A binder for this site on the ribosome maturation factor RimM from Balneolaceae faces a mixed chemical problem. Nonpolar side chains lie exposed on β-strands, close to carboxylates and polar loops, and covering the former risks stripping water from the latter without supplying new partners.

Target sequence: MSNIVNNRFIEIGRFGRPRGLDGNIRFQPNENFIDGLFDQIDLFYMKNERSDLIPARIESYRVEKKRNQQTFFVKFDLIADRDDAQAAMNKALFAVNEELNQIKQEKDDSDSVDVTGYSIISDDTEIGLVLDVFENPAHPILEIKYQTGSLLIPFVDEYIDRVDHNSSTIHCKNLDQLIEEG

Starting design, a 71-residue minibinder: PPGYFSERSRRRFLMLRPLFKFLSKPLLEKKGFDPAFADRAFDSLKPDGPAEESFRALNNAYAAIVEALSQ

The predicted pose of the binder on its target:
Amino acid sequence: MSNIVNNRFIEIGRFGRPRGLDGNIRFQPNENFIDGLFDQIDLFYMKNERSDLIPARIESYRVEKKRNQQTFFVKFDLIADRDDAQAAMNKALFAVNEELNQIKQEKDDSDSVDVTGYSIISDDTEIGLVLDVFENPAHPILEIKYQTGSLLIPFVDEYIDRVDHNSSTIHCKNLDQLIEEG
Amino acid sequence: PPGYFSERSRRRFLMLRPLFKFLSKPLLEKKGFDPAFADRAFDSLKPDGPAEESFRALNNAYAAIVEALSQ
């Protein structure tokens, strides 16, 4: 039964091809990965040849967006050069399950998170500001200042591309479906 | 009385109710239910009692539909 290891550590993605000569490597997140995880946790784990979990600290990362694709590139202390990156290709990266659960709980609690005052971006255009956040058991609802009135936006993936807390912006999509329903 | 609707909270309730109907109808249709169920479920919910209880009833009705139909 594989779940005993999973109770303490959980796979959050796999490494891809090396990028350059300094150990930078492509990273493919899986369904357990959390947006902004690398900003909140810097200590992760990799398996060695004996399947022992060895700590790996992320030093930097970046996301490249080309057309409709996002690609993660990551730099870990354990992956010092291109040879290390080649050896890491297709290997899993693990996080402590309790740390992920705490972030998910804090995110769930703080999806009542005060994003009030954040700018709403649609089609690369700022269209309004968050006036208030309404909670319900299914998902939050954003009330935004829109034109001369208000617009309600469900805080779900159909309408929310991403939240950028550094710039206090929320990037939205498909808002034309909601404009008639004010 | 304290805890009853203000003009602002009443307006917010009346904005949420049609949104929840709009969001519920595609879920109902996807699962083979009559989308008019959303009209019946939400139109009976009025902002005429204590505000907290009224918002809770509205939010719980919507969440129940989402939970039941998002299998």

Binder helix 1 lies across target F134, I141 and L152, while helix 3 meets the target segment from E135 to H139. All structures here are computed, and the effects on binding are predicted from those modelled interfaces rather than measured. Each mutant is made from, and compared with, the best design so far, called the parent.

## Mutant 1: V66A

V66A shortens a helix 3 valine that rests against target A138. Once this substitution is made, the binder is predicted to grip the target far more loosely than the parent does. No reliable pose emerges, but the lost methyl groups may be needed to reach so small a partner. The parent is retained.

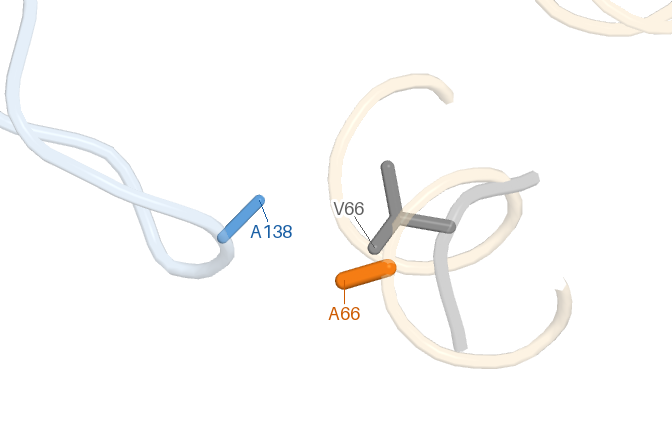
V66A beside target A138, with the old side chain gray, the new one orange and target residues blue. Dashes in these pictures mark polar contacts in a single prediction; the discussion ignores those that don't recur across predictions.

## Mutant 2: L16M

L16M replaces a helix 1 leucine that contacts target F134, I141 and L152. Versus the parent, this mutant is predicted to be the weaker binder. Its contacts cannot be assigned with confidence; flexible, unbranched methionine may fit this patch less well than a branched side chain. L16 stays.

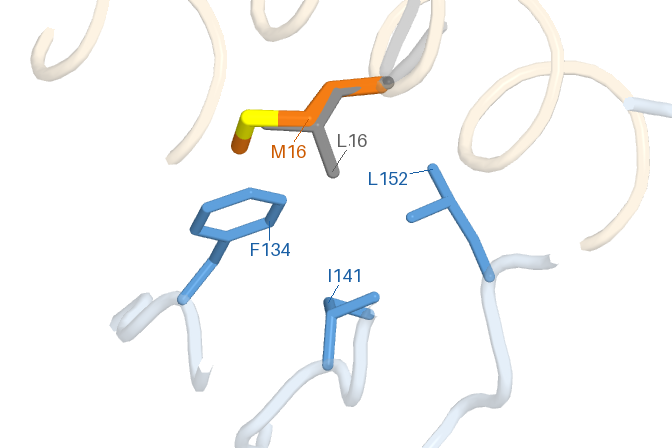
L16M laid onto the parent's pose, with target F134, I141 and L152.

## Mutant 3: A63Q

Binder A63, in helix 3, sits against target P137. Introduce A63Q and the predicted result is a large decline in binding. The mutant has no dependable placement on the target, possibly because a long polar side chain cannot fit where the helix approaches the proline. Alanine is kept.

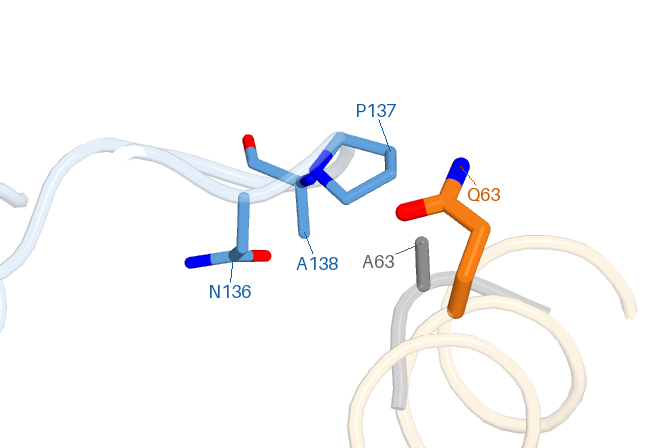
A63Q with target N136, P137 and A138.

## Mutant 4: R12L

R12L removes a helix 1 arginine that forms salt bridges with target D132 and E143 and leans on F134. What it produces is essentially unaltered predicted binding. The leucine touches target F134 and L152, while binder R8 picks up a salt bridge to E143. These gains plausibly offset the lost ion pairs, but the substitution is not carried forward.

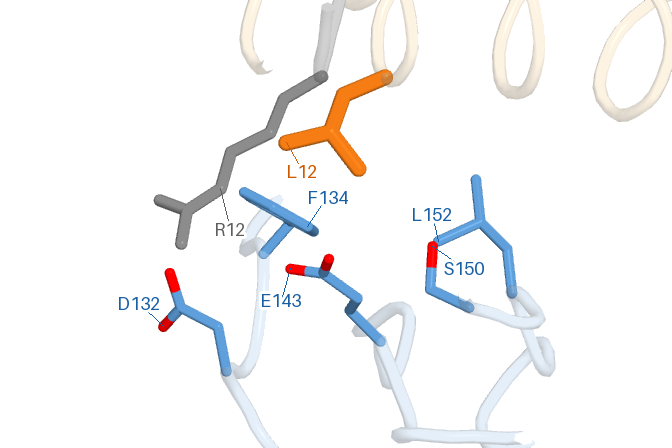
R12L with target D132, F134, E143, S150 and L152.

## Mutant 5: P1N, F20Y and N59Q

P1N alters a binder loop residue with no persistent target contact, and F20Y adds a hydroxyl to the helix 1 ring touching target I141. N59Q lengthens a helix 3 residue that hydrogen-bonds to the target E135 backbone and contacts N136. Predicted binding under these substitutions is impaired. All three positions keep their previous contact patterns, so the contacts do not explain the decline, and no single substitution can be blamed. The parent stands.

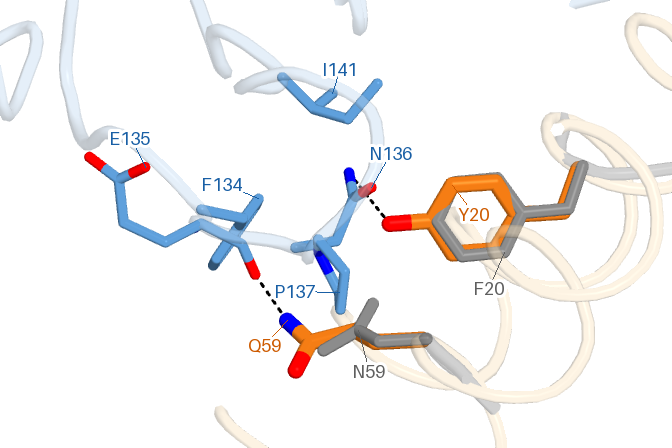
N59Q and F20Y with target F134, E135, N136, P137 and I141.

## Mutant 6: Y62T

Binder Y62, in helix 3, lies against target A138 and H139 and hydrogen-bonds to the histidine. The interface after Y62T is predicted to be far less stable. Modelling yields no convincing complex; threonine is probably too short to replace either the ring's surface or its distant hydroxyl. Tyrosine remains.

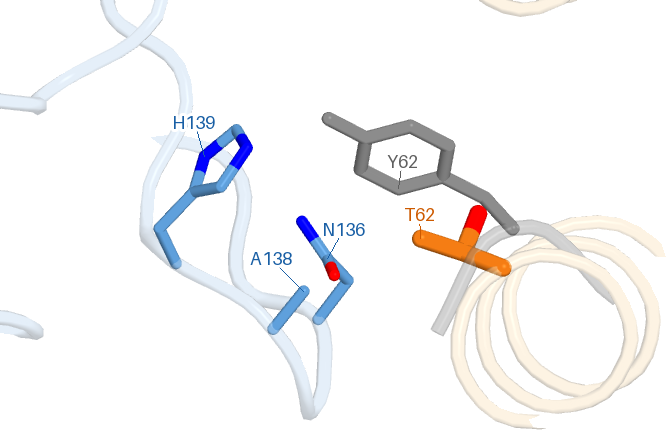
Y62T laid onto the parent's pose, with target N136, A138 and H139.

## Mutant 7: F20A

F20A deletes the helix 1 ring that meets target I141. With this change, the binder is expected to hold the target much more loosely than the parent does. The bound arrangement is uncertain, but a lone methyl group may leave a gap at the interface or within the binder itself. The substitution is discarded.

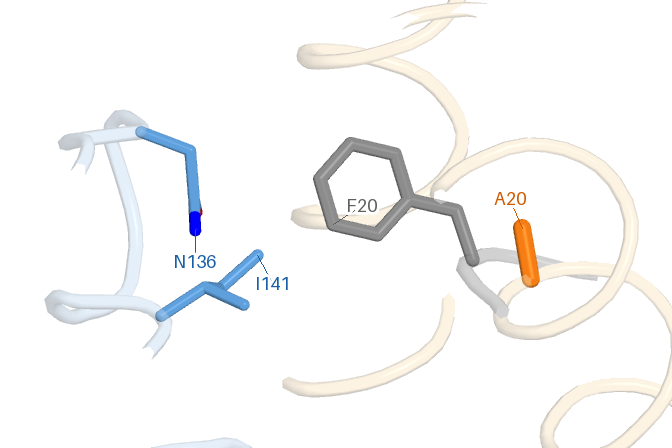
F20A with target N136 and I141.

## Mutant 8: L16I

L16I moves the branch point of the binder side chain facing target F134, I141 and L152. Versus the parent, the mutant is predicted to be about as good a binder. Isoleucine keeps F134 and L152 but loses I141, suggesting that a branched hydrophobe of this size suffices without an identical fit. The parent keeps leucine.

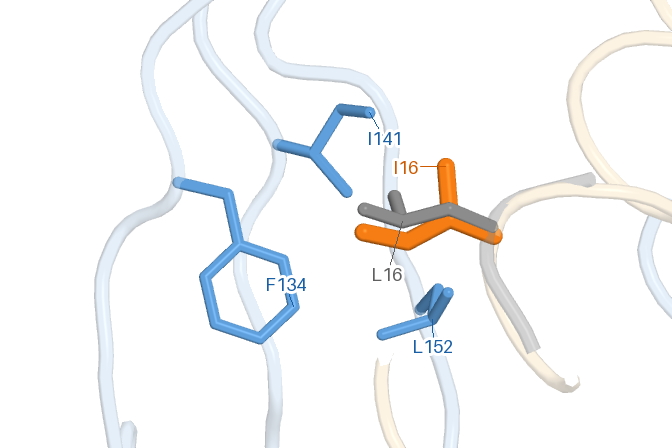
L16I with target F134, I141 and L152.

## Mutant 9: R12E

Binder R12 pairs with target D132 and E143 and touches F134. Introduce R12E, reversing its charge, and what follows is a steep decline in predicted binding. No trustworthy pose is available, although repulsion between the new glutamate and the target carboxylates is a likely cause. Arginine is retained.

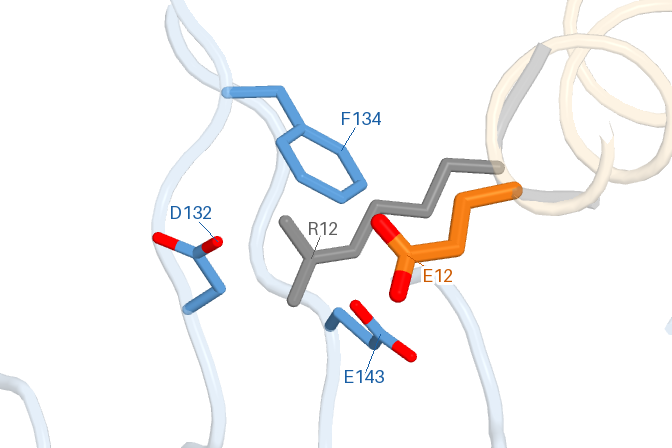
R12E laid onto the parent's pose, with target D132, F134 and E143.

## Mutant 10: P26K

P26K replaces a helix 1 proline that has no lasting contact with the target. What it produces is tighter predicted binding. The lysine forms a salt bridge with target E158 and hydrogen bonds to Y159 and Q177. These probably extend the interface, and removing proline may also regularize the helix. This mutant becomes the parent.

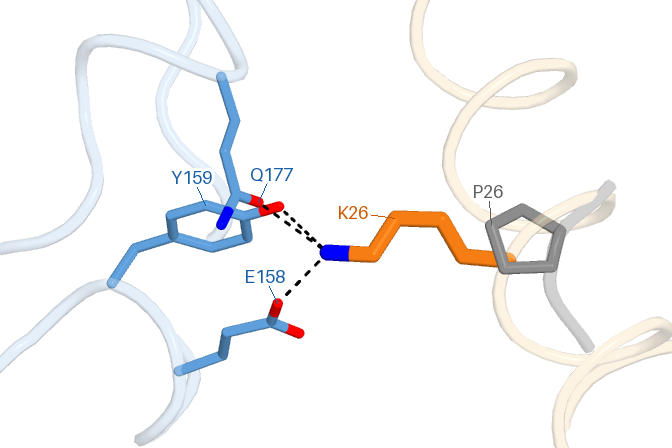
P26K with target E158, Y159 and Q177.

## Mutant 11: P18K

Binder P18, also in helix 1, does not consistently touch the target. Computed binding under P18K is improved. The lysine lies against target E181 and hydrogen-bonds to its backbone. The gain may reflect this contact, the restoration of a helical backbone NH that proline lacks, or both. K18 joins K26 in the parent.

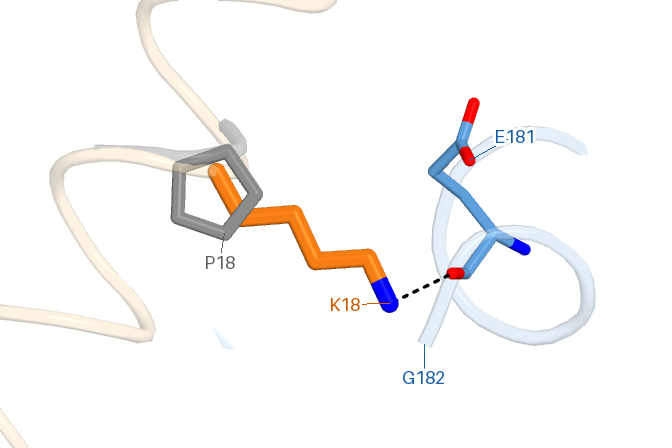
P18K with target E181 and G182.

## Mutant 12: F20L, A57I and N59Q

F20L changes the binder residue against target I141, and A57I enlarges a helix 3 residue without stable target contacts. N59Q extends a side chain that, in the current parent, only rests on target N136. The modelled interface after these substitutions is plausibly more stable.

Binder Q59 hydrogen-bonds to the target E135 backbone and engages N136 through packing and hydrogen bonding, including a backbone interaction. Binder L20 only grazes I141, I57 gains no steady contact, and binder F55 now meets target F134. The richer polar network may help, but N59Q also appears in mutant 5, with its predicted decline, and no substitution is tested alone. All three are carried forward.

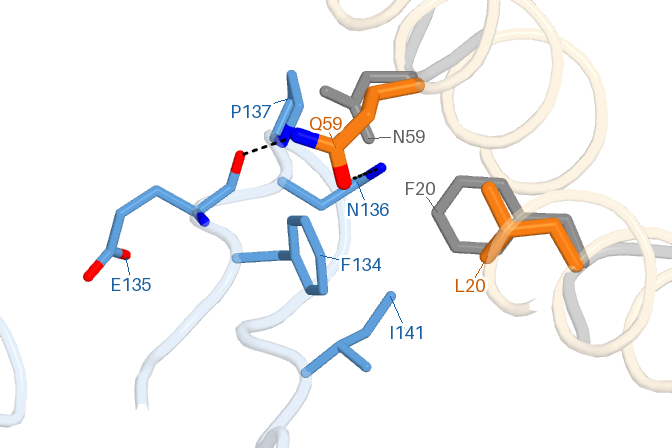
N59Q and F20L with target F134, E135, N136, P137 and I141.

## Mutant 13: R12K

R12K exchanges guanidinium for ammonium at the binder residue that bridges target D132 and E143 and lies against F134 and E143. Once it is made, the binder is predicted to grip more loosely than the parent does. Lysine keeps the salt bridges and the F134 contact but loses the packing against E143. Given that leucine is tolerated in an earlier parent, shape and packing seem to matter alongside charge. R12 stays.

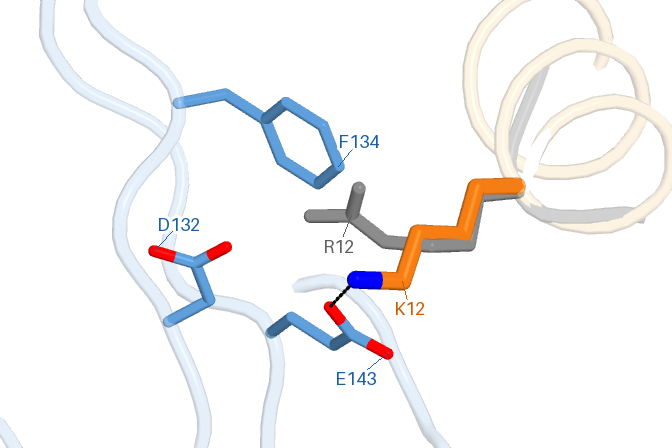
R12K with target D132, F134 and E143.

## Mutant 14: L23F

L23F enlarges the helix 1 residue that sits on target P154. Versus the parent, this mutant is expected to be the weaker binder. The ring contacts target V156 and Y159 instead, and binder L20 settles against I141. These contacts apparently do not compensate for leucine's fit against the proline, and the parent is unchanged.

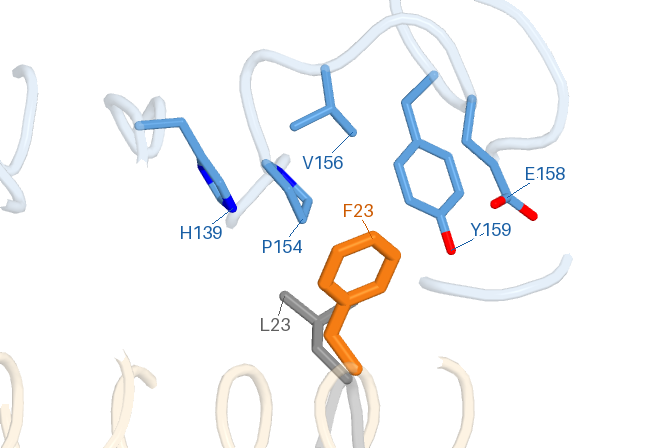
L23F with target H139, P154, V156, E158 and Y159.

## Mutant 15: Q59T

Binder Q59 hydrogen-bonds to target N136 and the E135 backbone. Introduce Q59T and the prediction is a decline in binding. Threonine still touches N136 but makes none of the hydrogen bonds, presumably because it is shorter and lacks a side-chain amide. Glutamine is kept.

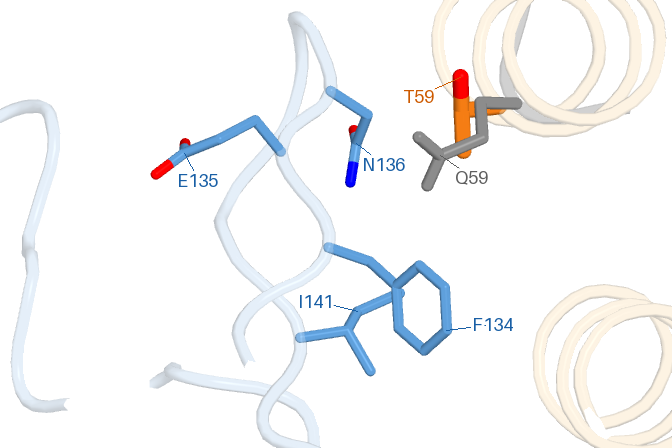
Q59T with target F134, E135, N136 and I141.

## Final design and target preferences

The best design overall is mutant 12, which carries P18K, F20L, P26K, A57I and N59Q. It is predicted to bind far better than the starting design, and its interface is modelled with confidence.

Final sequence: PPGYFSERSRRRFLMLRKLLKFLSKKLLEKKGFDPAFADRAFDSLKPDGPAEESFRILQNAYAAIVEALSQ

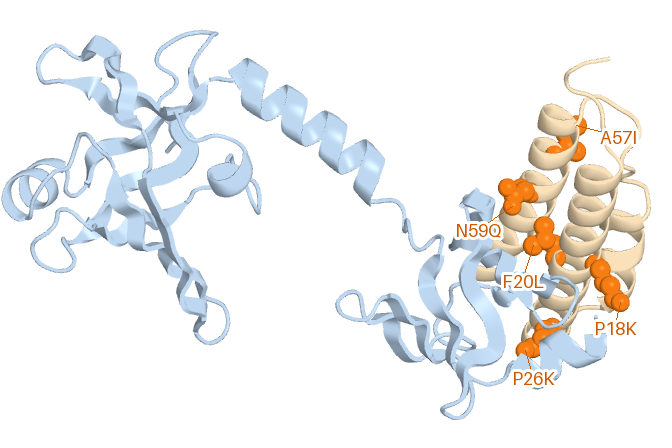
The final complex, with the target pale blue, the binder pale orange and side chains that differ from the start as orange spheres.

The predictions favor a nonpolar face on binder helix 1, with M15, L16 and L19 covering the target patch around F134, I141 and L152, and F22 meeting target L178. Binder position 16 suits leucine or isoleucine over methionine, and position 23 suits leucine over phenylalanine at target P154. Position 20 appears to need more bulk than alanine. Around this face, the predictions favor lysine over proline at binder positions 18 and 26, reaching the target E181 backbone and E158, respectively. Binder position 12, near target D132 and E143, accepts arginine or, in the starting design, leucine; lysine fares worse and glutamate far worse.

On helix 3, the favored binder follows the target's E135 to H139 segment closely, with a hydrogen-bonding glutamine at 59, tyrosine at 62, a small alanine at 63 and valine at 66. The changes to avoid there, by these predictions, are threonine at 59 or 62, a long polar side chain at 63 and truncation at 66.